Designing a minibinder for a Xanthomonadales antitoxin

A tryptophan on a helix is the landmark of this site on the target, a putative toxin-antitoxin system antitoxin component (TIGR02293 family) from Xanthomonadales. The site also takes in the target's C-terminal end.

Target sequence: MSAVAVDVSRFLQSNRSTARFRVPATALQFDALLRKGLALSVADAAVATLGIPRERLARLLRVSPSTLERRFKDKADLTGAEADALYRIIGVLGVAQRVLVSDENVRSWMARPQPGLGGRVPLDLIDNAAGTEAVTLLLEQIYHGIVP

Starting binder: MRIDEILEAMIDEIFAAGPDPKRLRDIYNRYLLKFIEKFSAGPFTEEERAFMEVARELLNALKALLEAGVPPEDYERFMRIVRRLRDRFRRVRG

Backbone model:
């Protein structure tokens, strides 16, 4: 299982509503997941972990707040680009949970300017792949500095 | 707070907690973030690096104990590590 898949699994296991979800082991399984869609309970788990409103999550997913609200009202799974973005976000949340352990620590760290990110706030960077990679790399550097 | 003050507080709390898994996990979670913030705030003096090494070893030992579920034999070994780290802490501090 890839390093990304392990951390996504950690995130999913950390919440009762998502603990039973299986993480794709192959690229073809991942493509199938994106086509089938991610459950809205995964989006709610991300919201709860970050301590942000759904409107803020919509910006991280790069969809309008009204579009995301309609998904919740209609109980419509997230597909395609929305699912891909959510999967990216829960991946970095899984890394953050491994490194920072408690959700309180995750919320605090993600919301504050970080010297290792040039004073940028991690929560502001995870709305795209490059920013998410930068946050992930910093978390991994911190982790390897603590754990042998 | 300075690195040595944070470290002293953590050591004191570990001694006060005993083998209580809930208290030990609470200690780990609170002090982990405090040290992560300090680790990110370099550059460091030689003295600060020495304190940071003690903190890192302490956090790793406590993490390992918690992952094992705090069995009595592991707790005894952990506390031997804590006492050695406290001695090293005291030597660095002067």
């Amino acid at each position: 299982m890839s390093a990304v898949a392990v951390d996504v699994s950690r995130f999913l296991q950390s919440n009762r509503s998502t603990a039973r979800f299986r993480v794709p082991a192959t690229a073809l399984q991942f493509d199938a997941l994106l086509r089938k869609g991610l459950a809205l309970s995964v989006a709610d788990a991300a919201v709860a972990t970050l301590g942000i409103p759904r409107e803020r999550l919509a910006r991280l997913l790069r969809v309008s707040p009204s579009t995301l609200e309609r998904r919740f009202k209609d109980k419509a799974d997230l597909t395609g680009a929305e699912a891909d973005a959510l999967y990216r976000i829960i991946g970095v949340l899984g890394v953050a949970q491994r490194v920072l352990v408690s959700d309180e620590n995750v919320r605090s760290w993600m919301a504050r300017p970080q010297p290792g990110l040039g004073g940028r706030v991690p929560l502001d960077l995870i709305d795209n792949a490059a920013g998410t990679e930068a946050v992930t790399l910093l978390l991994e550097q911190i982790y390897h500095g603590i754990v042998p | 707070m300075r690195i040595d003050e944070i470290l002293e507080a953590m050591i004191d709390e570990i001694f006060a907690a005993g083998p209580d898994p809930k208290r030990l996990r609470d200690i780990y979670n609170r002090y982990l973030l405090k040290f992560i913030e300090k680790f990110s705030a370099g550059p460091f003096t030689e003295e600060e690096r020495a304190f940071m090494e003690v903190a890192r070893e302490l956090l790793n030992a406590l993490k390992a104990l918690l992952e094992a579920g705090v069995p009595p034999e592991d707790y005894e070994r952990f506390m031997r590590i804590v006492r050695r780290l406290r001695d090293r802490f005291r030597r660095v501090r002067g």

The 94-residue binder meets the target with its second and third helices. Every residue numbered 99 or higher below is the target's, and the others are the binder's. All structures and binding effects here are computational predictions, with no experiments behind them. Each round tests a mutation against the reference, the best design so far.

Q: Round 1 makes K63I in helix 3, where Lys63 grazes the target's Tyr143 and Val147. What happens?

A: The modelled interface is about as good as before, and the reference stays. The variant cannot be placed reliably, so its contacts offer no explanation.

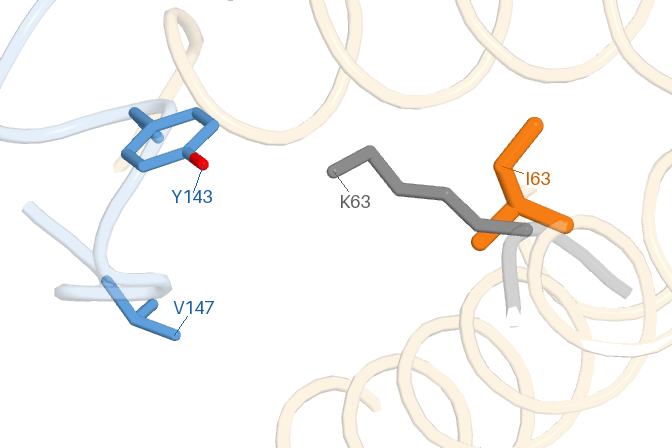
K63I near target Tyr143 and Val147, with the old side chain gray, the new one orange and target residues blue. The close-ups each come from a single predicted structure, whose polar contacts are dashed; the text counts only contacts that most of the models share.

Q: Leu32, in helix 2, rests against the target's Leu100 and Val101. What does L32E do?

A: The modelled interface deteriorates, and no dependable pose emerges. A charged group probably suits these hydrophobic neighbours poorly.

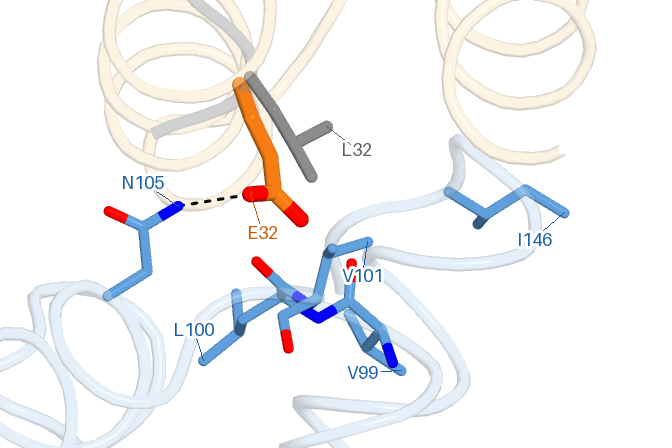
L32E with target Leu100 and Val101.

Q: Its neighbour Leu33 lies against the target's Asn105 and Trp109. How does L33Q fare?

A: With glutamine the modelled interface deteriorates. The binder's placement is uncertain, but a polar amide may be a poor substitute for leucine's nonpolar surface beside the tryptophan.

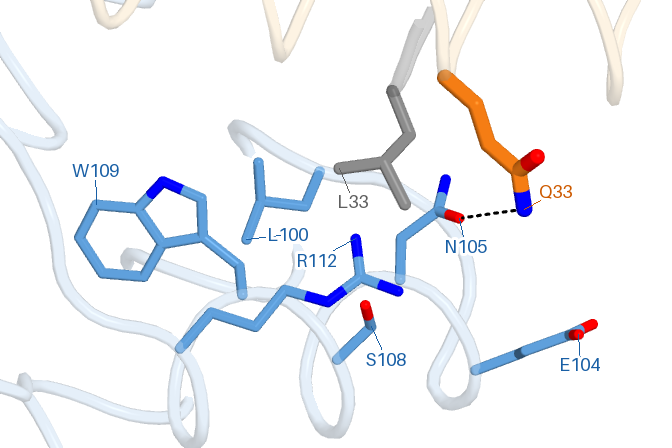
L33Q with target Asn105 and Trp109.

Q: F39Y adds a hydroxyl to Phe39, a helix 2 residue touching the target's Ile146. What follows?

A: The modelled interface improves, and F39Y joins the reference. Tyr39 sits against Gly145. Glycine leaves its backbone accessible, which may suit a side chain with a polar tip.

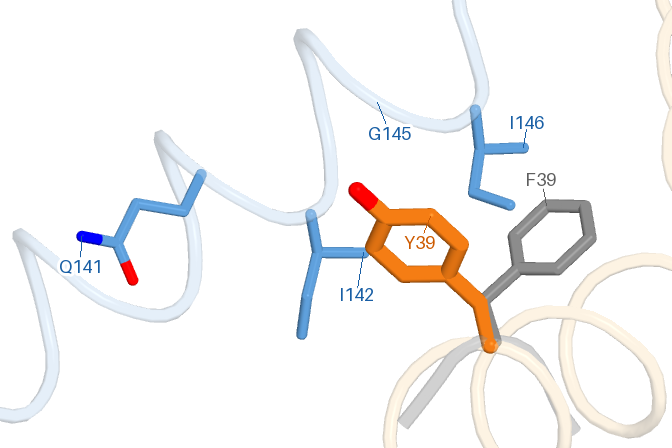
F39Y with target Gly145 and Ile146.

Q: Y39A trims the side chain that meets Gly145 to a methyl group. What is the effect?

A: The modelled interface deteriorates sharply, with no trustworthy pose. Alanine is probably too short to reach the target.

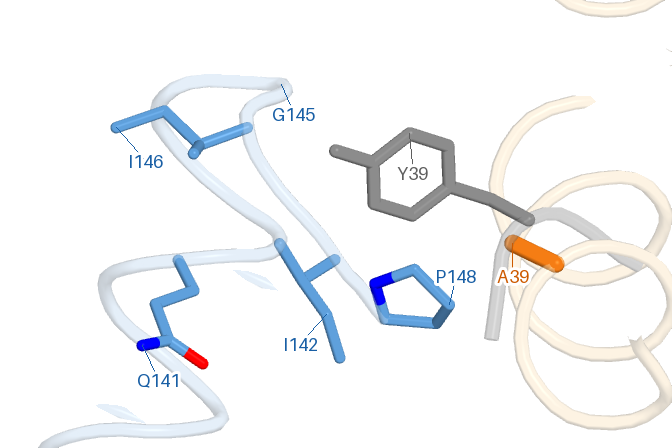
Y39A with target Ile142, Gly145 and Ile146.

Q: Leu59, in helix 3, only brushes the target's Ile146. What comes of L59V?

A: Here the modelled interface deteriorates, and the pose is unresolved. So faint a contact hardly explains this, though valine's shorter reach and lower helix propensity could contribute.

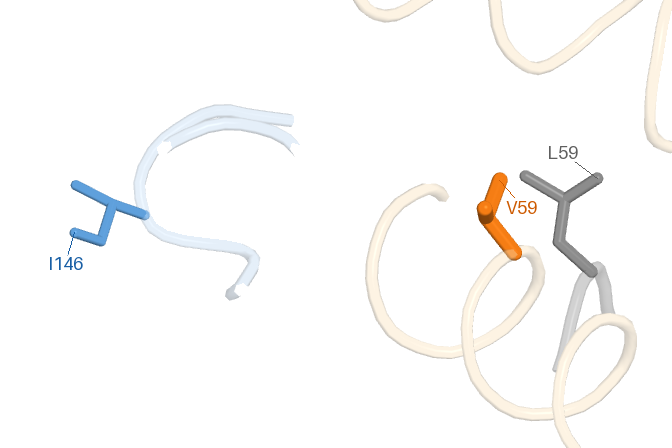
L59V with target Ile146.

Q: L33Y puts an aromatic ring where leucine meets Asn105 and Trp109. How does it compare?

A: The modelled interface holds steady, so the reference keeps leucine. Tyr33 retains both contacts, touches Ser108 and hydrogen-bonds to it. The added bond may merely offset the cost of fitting a larger ring.

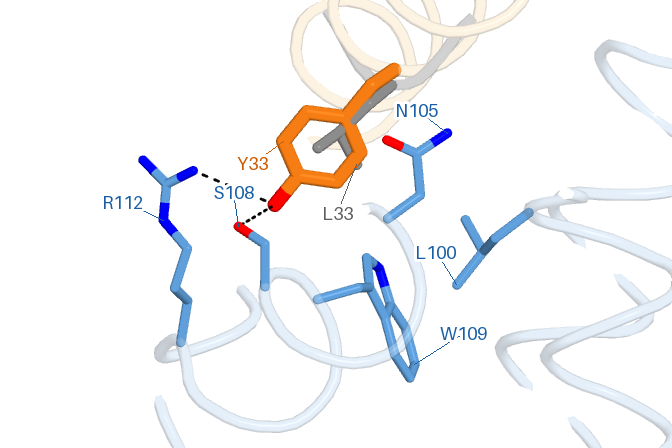
L33Y with target Asn105, Ser108 and Trp109.

Q: L32N swaps the leucine against Leu100 and Val101 for a neutral amide. What results?

A: The modelled interface deteriorates greatly, leaving no reliable placement. Together with L32E, this suggests that the patch disfavors polar side chains, charged or not.

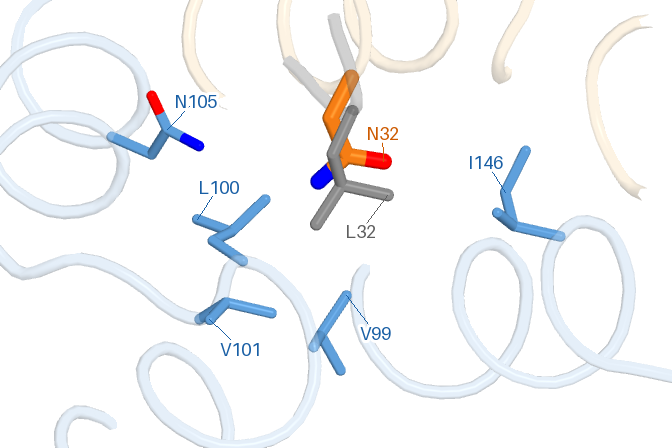
L32N with target Leu100 and Val101.

Q: L33I replaces the leucine beside Asn105 and Trp109 with its isomer. What happens?

A: A large deterioration of the modelled interface follows, and the pose is uncertain. Hydrophobicity changes little, so shape is the likely cause: isoleucine branches next to the backbone, unlike leucine or tyrosine.

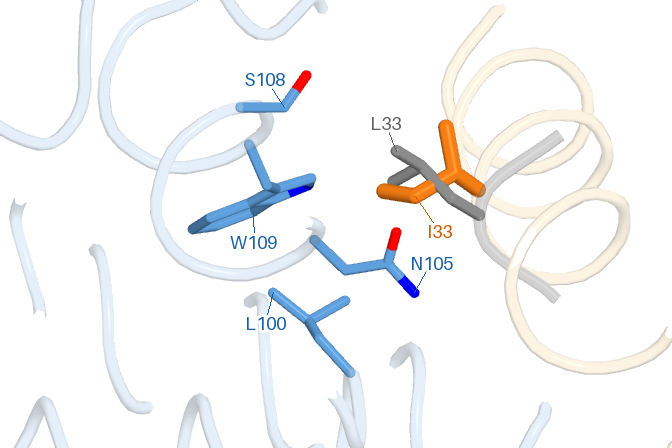
L33I with target Asn105 and Trp109.

Q: What about L33E, which brings a carboxylate to leucine's place against Asn105 and Trp109?

A: The modelled interface deteriorates severely, and no credible pose is found. As with glutamine, nonpolar contact is probably lost, and burying a charge may add to the cost.

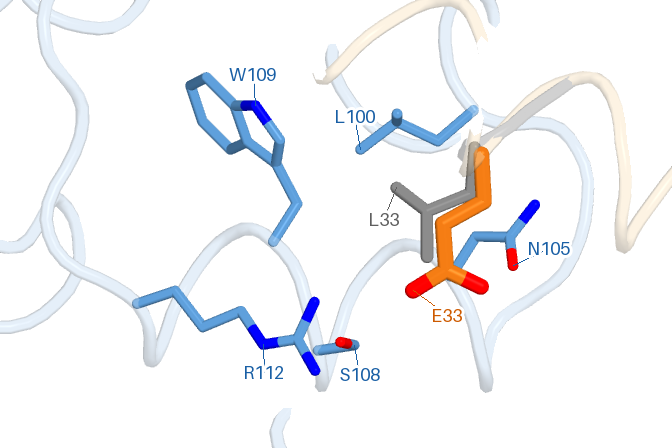
L33E laid onto the earlier design's pose, with target Asn105, Trp109 and Arg112.

Q: K63Q removes the charge from the lysine that skims Tyr143 and Val147. What is the result?

A: Little changes in the modelled interface, and Lys63 stays. Gln63 makes only glancing contact with the target's Pro148. Both mutations here suggest that the position contributes little at this stage.

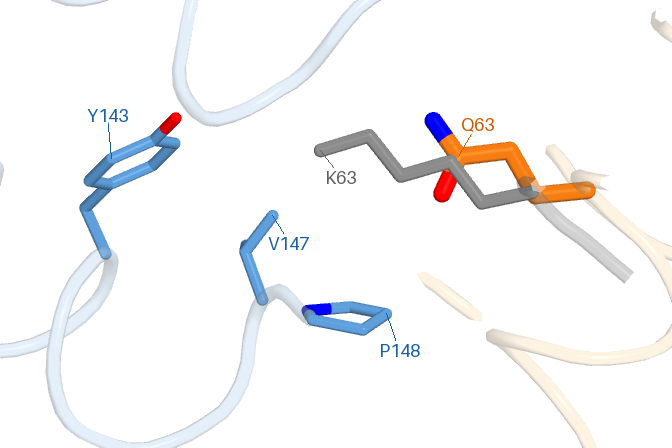
K63Q with target Tyr143, Val147 and Pro148.

Q: L33W offers Asn105 and Trp109 a tryptophan in place of leucine. How does this round go?

A: The modelled interface deteriorates, and the binder has no well-defined position. Tyrosine's single ring is tolerated, so the double ring may be too bulky.

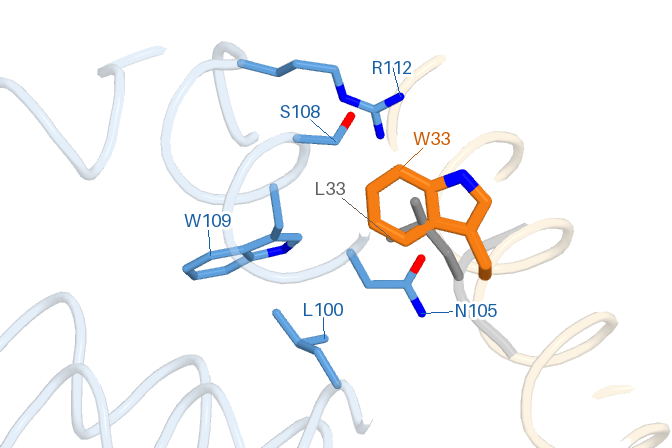
L33W with target Asn105, Ser108 and Trp109.

Q: L32F exchanges the leucine on Leu100 and Val101 for an aromatic side chain. What does that do?

A: The modelled interface deteriorates steeply, without a dependable pose. Since phenylalanine is also hydrophobic, leucine's size and shape probably matter too.

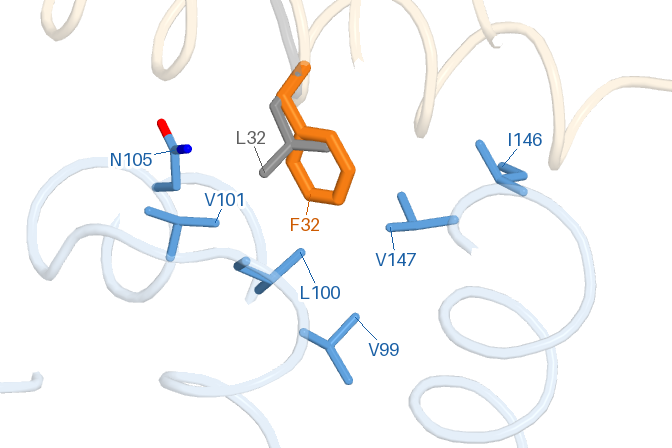
L32F with target Leu100, Val101 and Ile146.

Q: Y39Q replaces the ring against Gly145 with a flexible amide. How does it fare?

A: The modelled interface stays about level, and the reference retains Tyr39. Gln39 leans on Ile146. Set beside phenylalanine and alanine, this suggests that reach and a polar tip count for more than aromaticity.

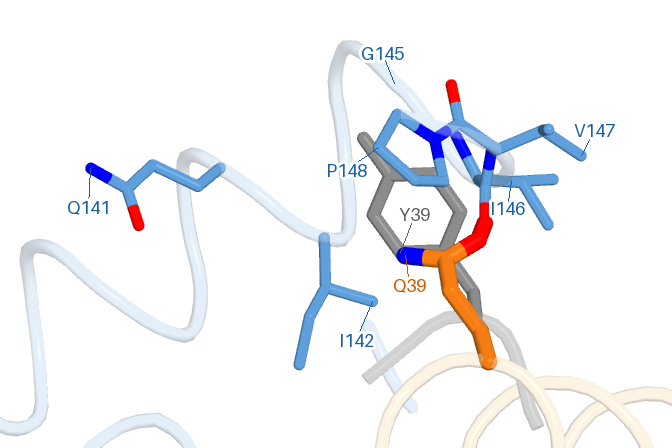
Y39Q with target Gly145 and Ile146.

Q: Asn60, in helix 3, hydrogen-bonds to the Ile146 backbone in the starting design and lies against Pro148 in the reference. What happens when N60G removes its side chain?

A: The modelled interface improves greatly, and N60G is carried forward. Gly60 itself scarcely meets Pro148, but contacts appear elsewhere: Ile36 settles against Val147, Leu59 meets Pro148, and Lys63 hydrogen-bonds to the Pro148 backbone. Removing the side chain probably makes room for the target's tail to lie closer.

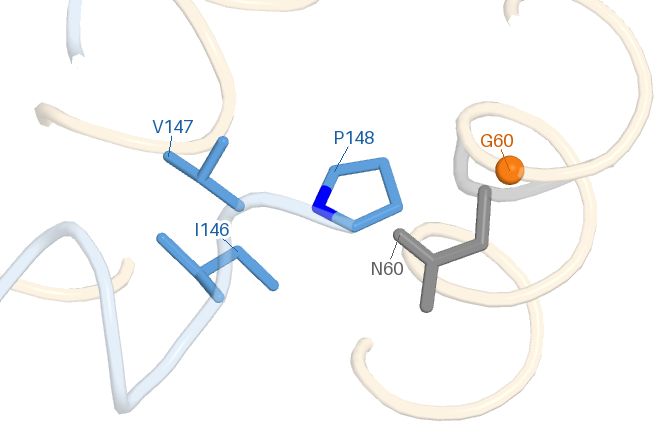
N60G with target Ile146, Val147 and Pro148.

Q: Asn29, in helix 2, makes a backbone hydrogen bond with the target's Asn105. What does N29D bring?

A: The modelled interface deteriorates sharply, although Asp29 keeps that bond. The contacts do not explain the loss; the new negative charge may be unwelcome here.

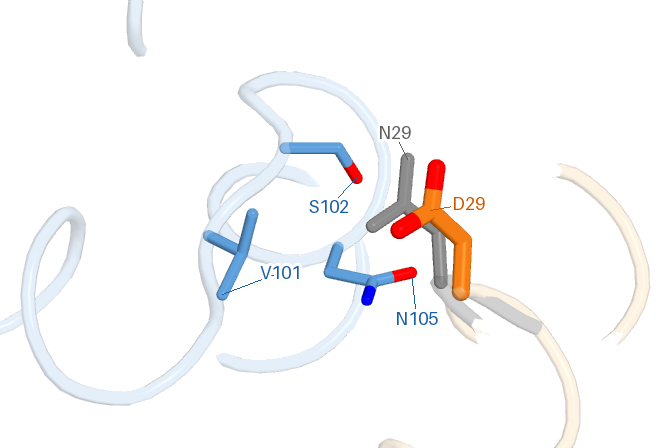
N29D with target Val101, Ser102 and Asn105.

Q: Glu37, in helix 2, forms a salt bridge with the target's Arg112. What follows when E37D shortens it by one carbon?

A: The modelled interface improves, and E37D enters the reference. Asp37 makes the same salt bridge, so the contacts alone give no reason. A shorter side chain may lose less freedom on pairing.

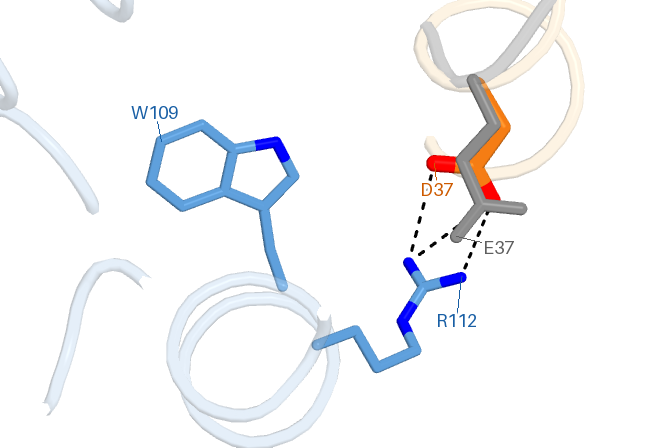
E37D with target Trp109 and Arg112.

The best design overall combines F39Y, N60G and E37D. Its modelled interface is greatly improved over the start and is predicted with confidence.

Final binder: MRIDEILEAMIDEIFAAGPDPKRLRDIYNRYLLKFIDKYSAGPFTEEERAFMEVARELLGALKALLEAGVPPEDYERFMRIVRRLRDRFRRVRG

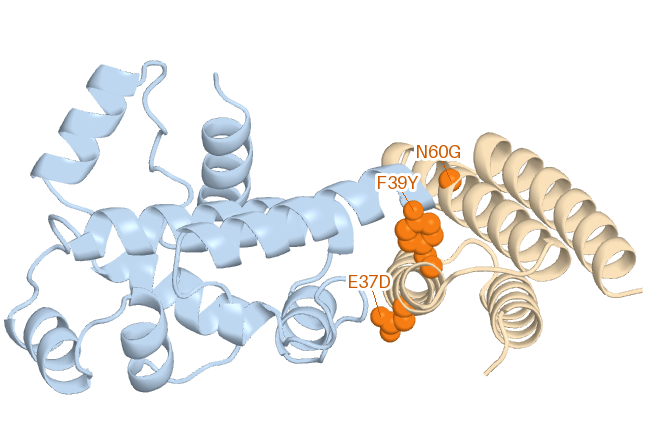
The final complex, with the target pale blue, the binder pale orange and the side chains that differ from the start as orange spheres.

For this target, the predictions favor a hydrophobic core on binder helix 2: Leu32 against Leu100 and Val101, Leu33 against Asn105 and Trp109, and Ile36, which is never varied, against Ile142 and Val147. Leucine is the best residue tried at 32, and only tyrosine matches it at 33. Around this core they favor asparagine at 29, aspartate at 37 to pair with Arg112, and a long, polar-tipped side chain at 39, either tyrosine or glutamine. In the final model, Tyr39 touches Ile142, Gly145 and Ile146.

On helix 3, the predictions favor glycine over asparagine at 60, apparently to leave space for the target's tail. Met52 and Arg56 then contact Ile146, while Leu59 and Lys63 meet Pro148. The tolerance seen at 63 predates its hydrogen bond and may no longer hold. The models argue against glutamate, asparagine or phenylalanine at 32; glutamine, glutamate, isoleucine or tryptophan at 33; aspartate at 29; alanine at 39; and valine at 59.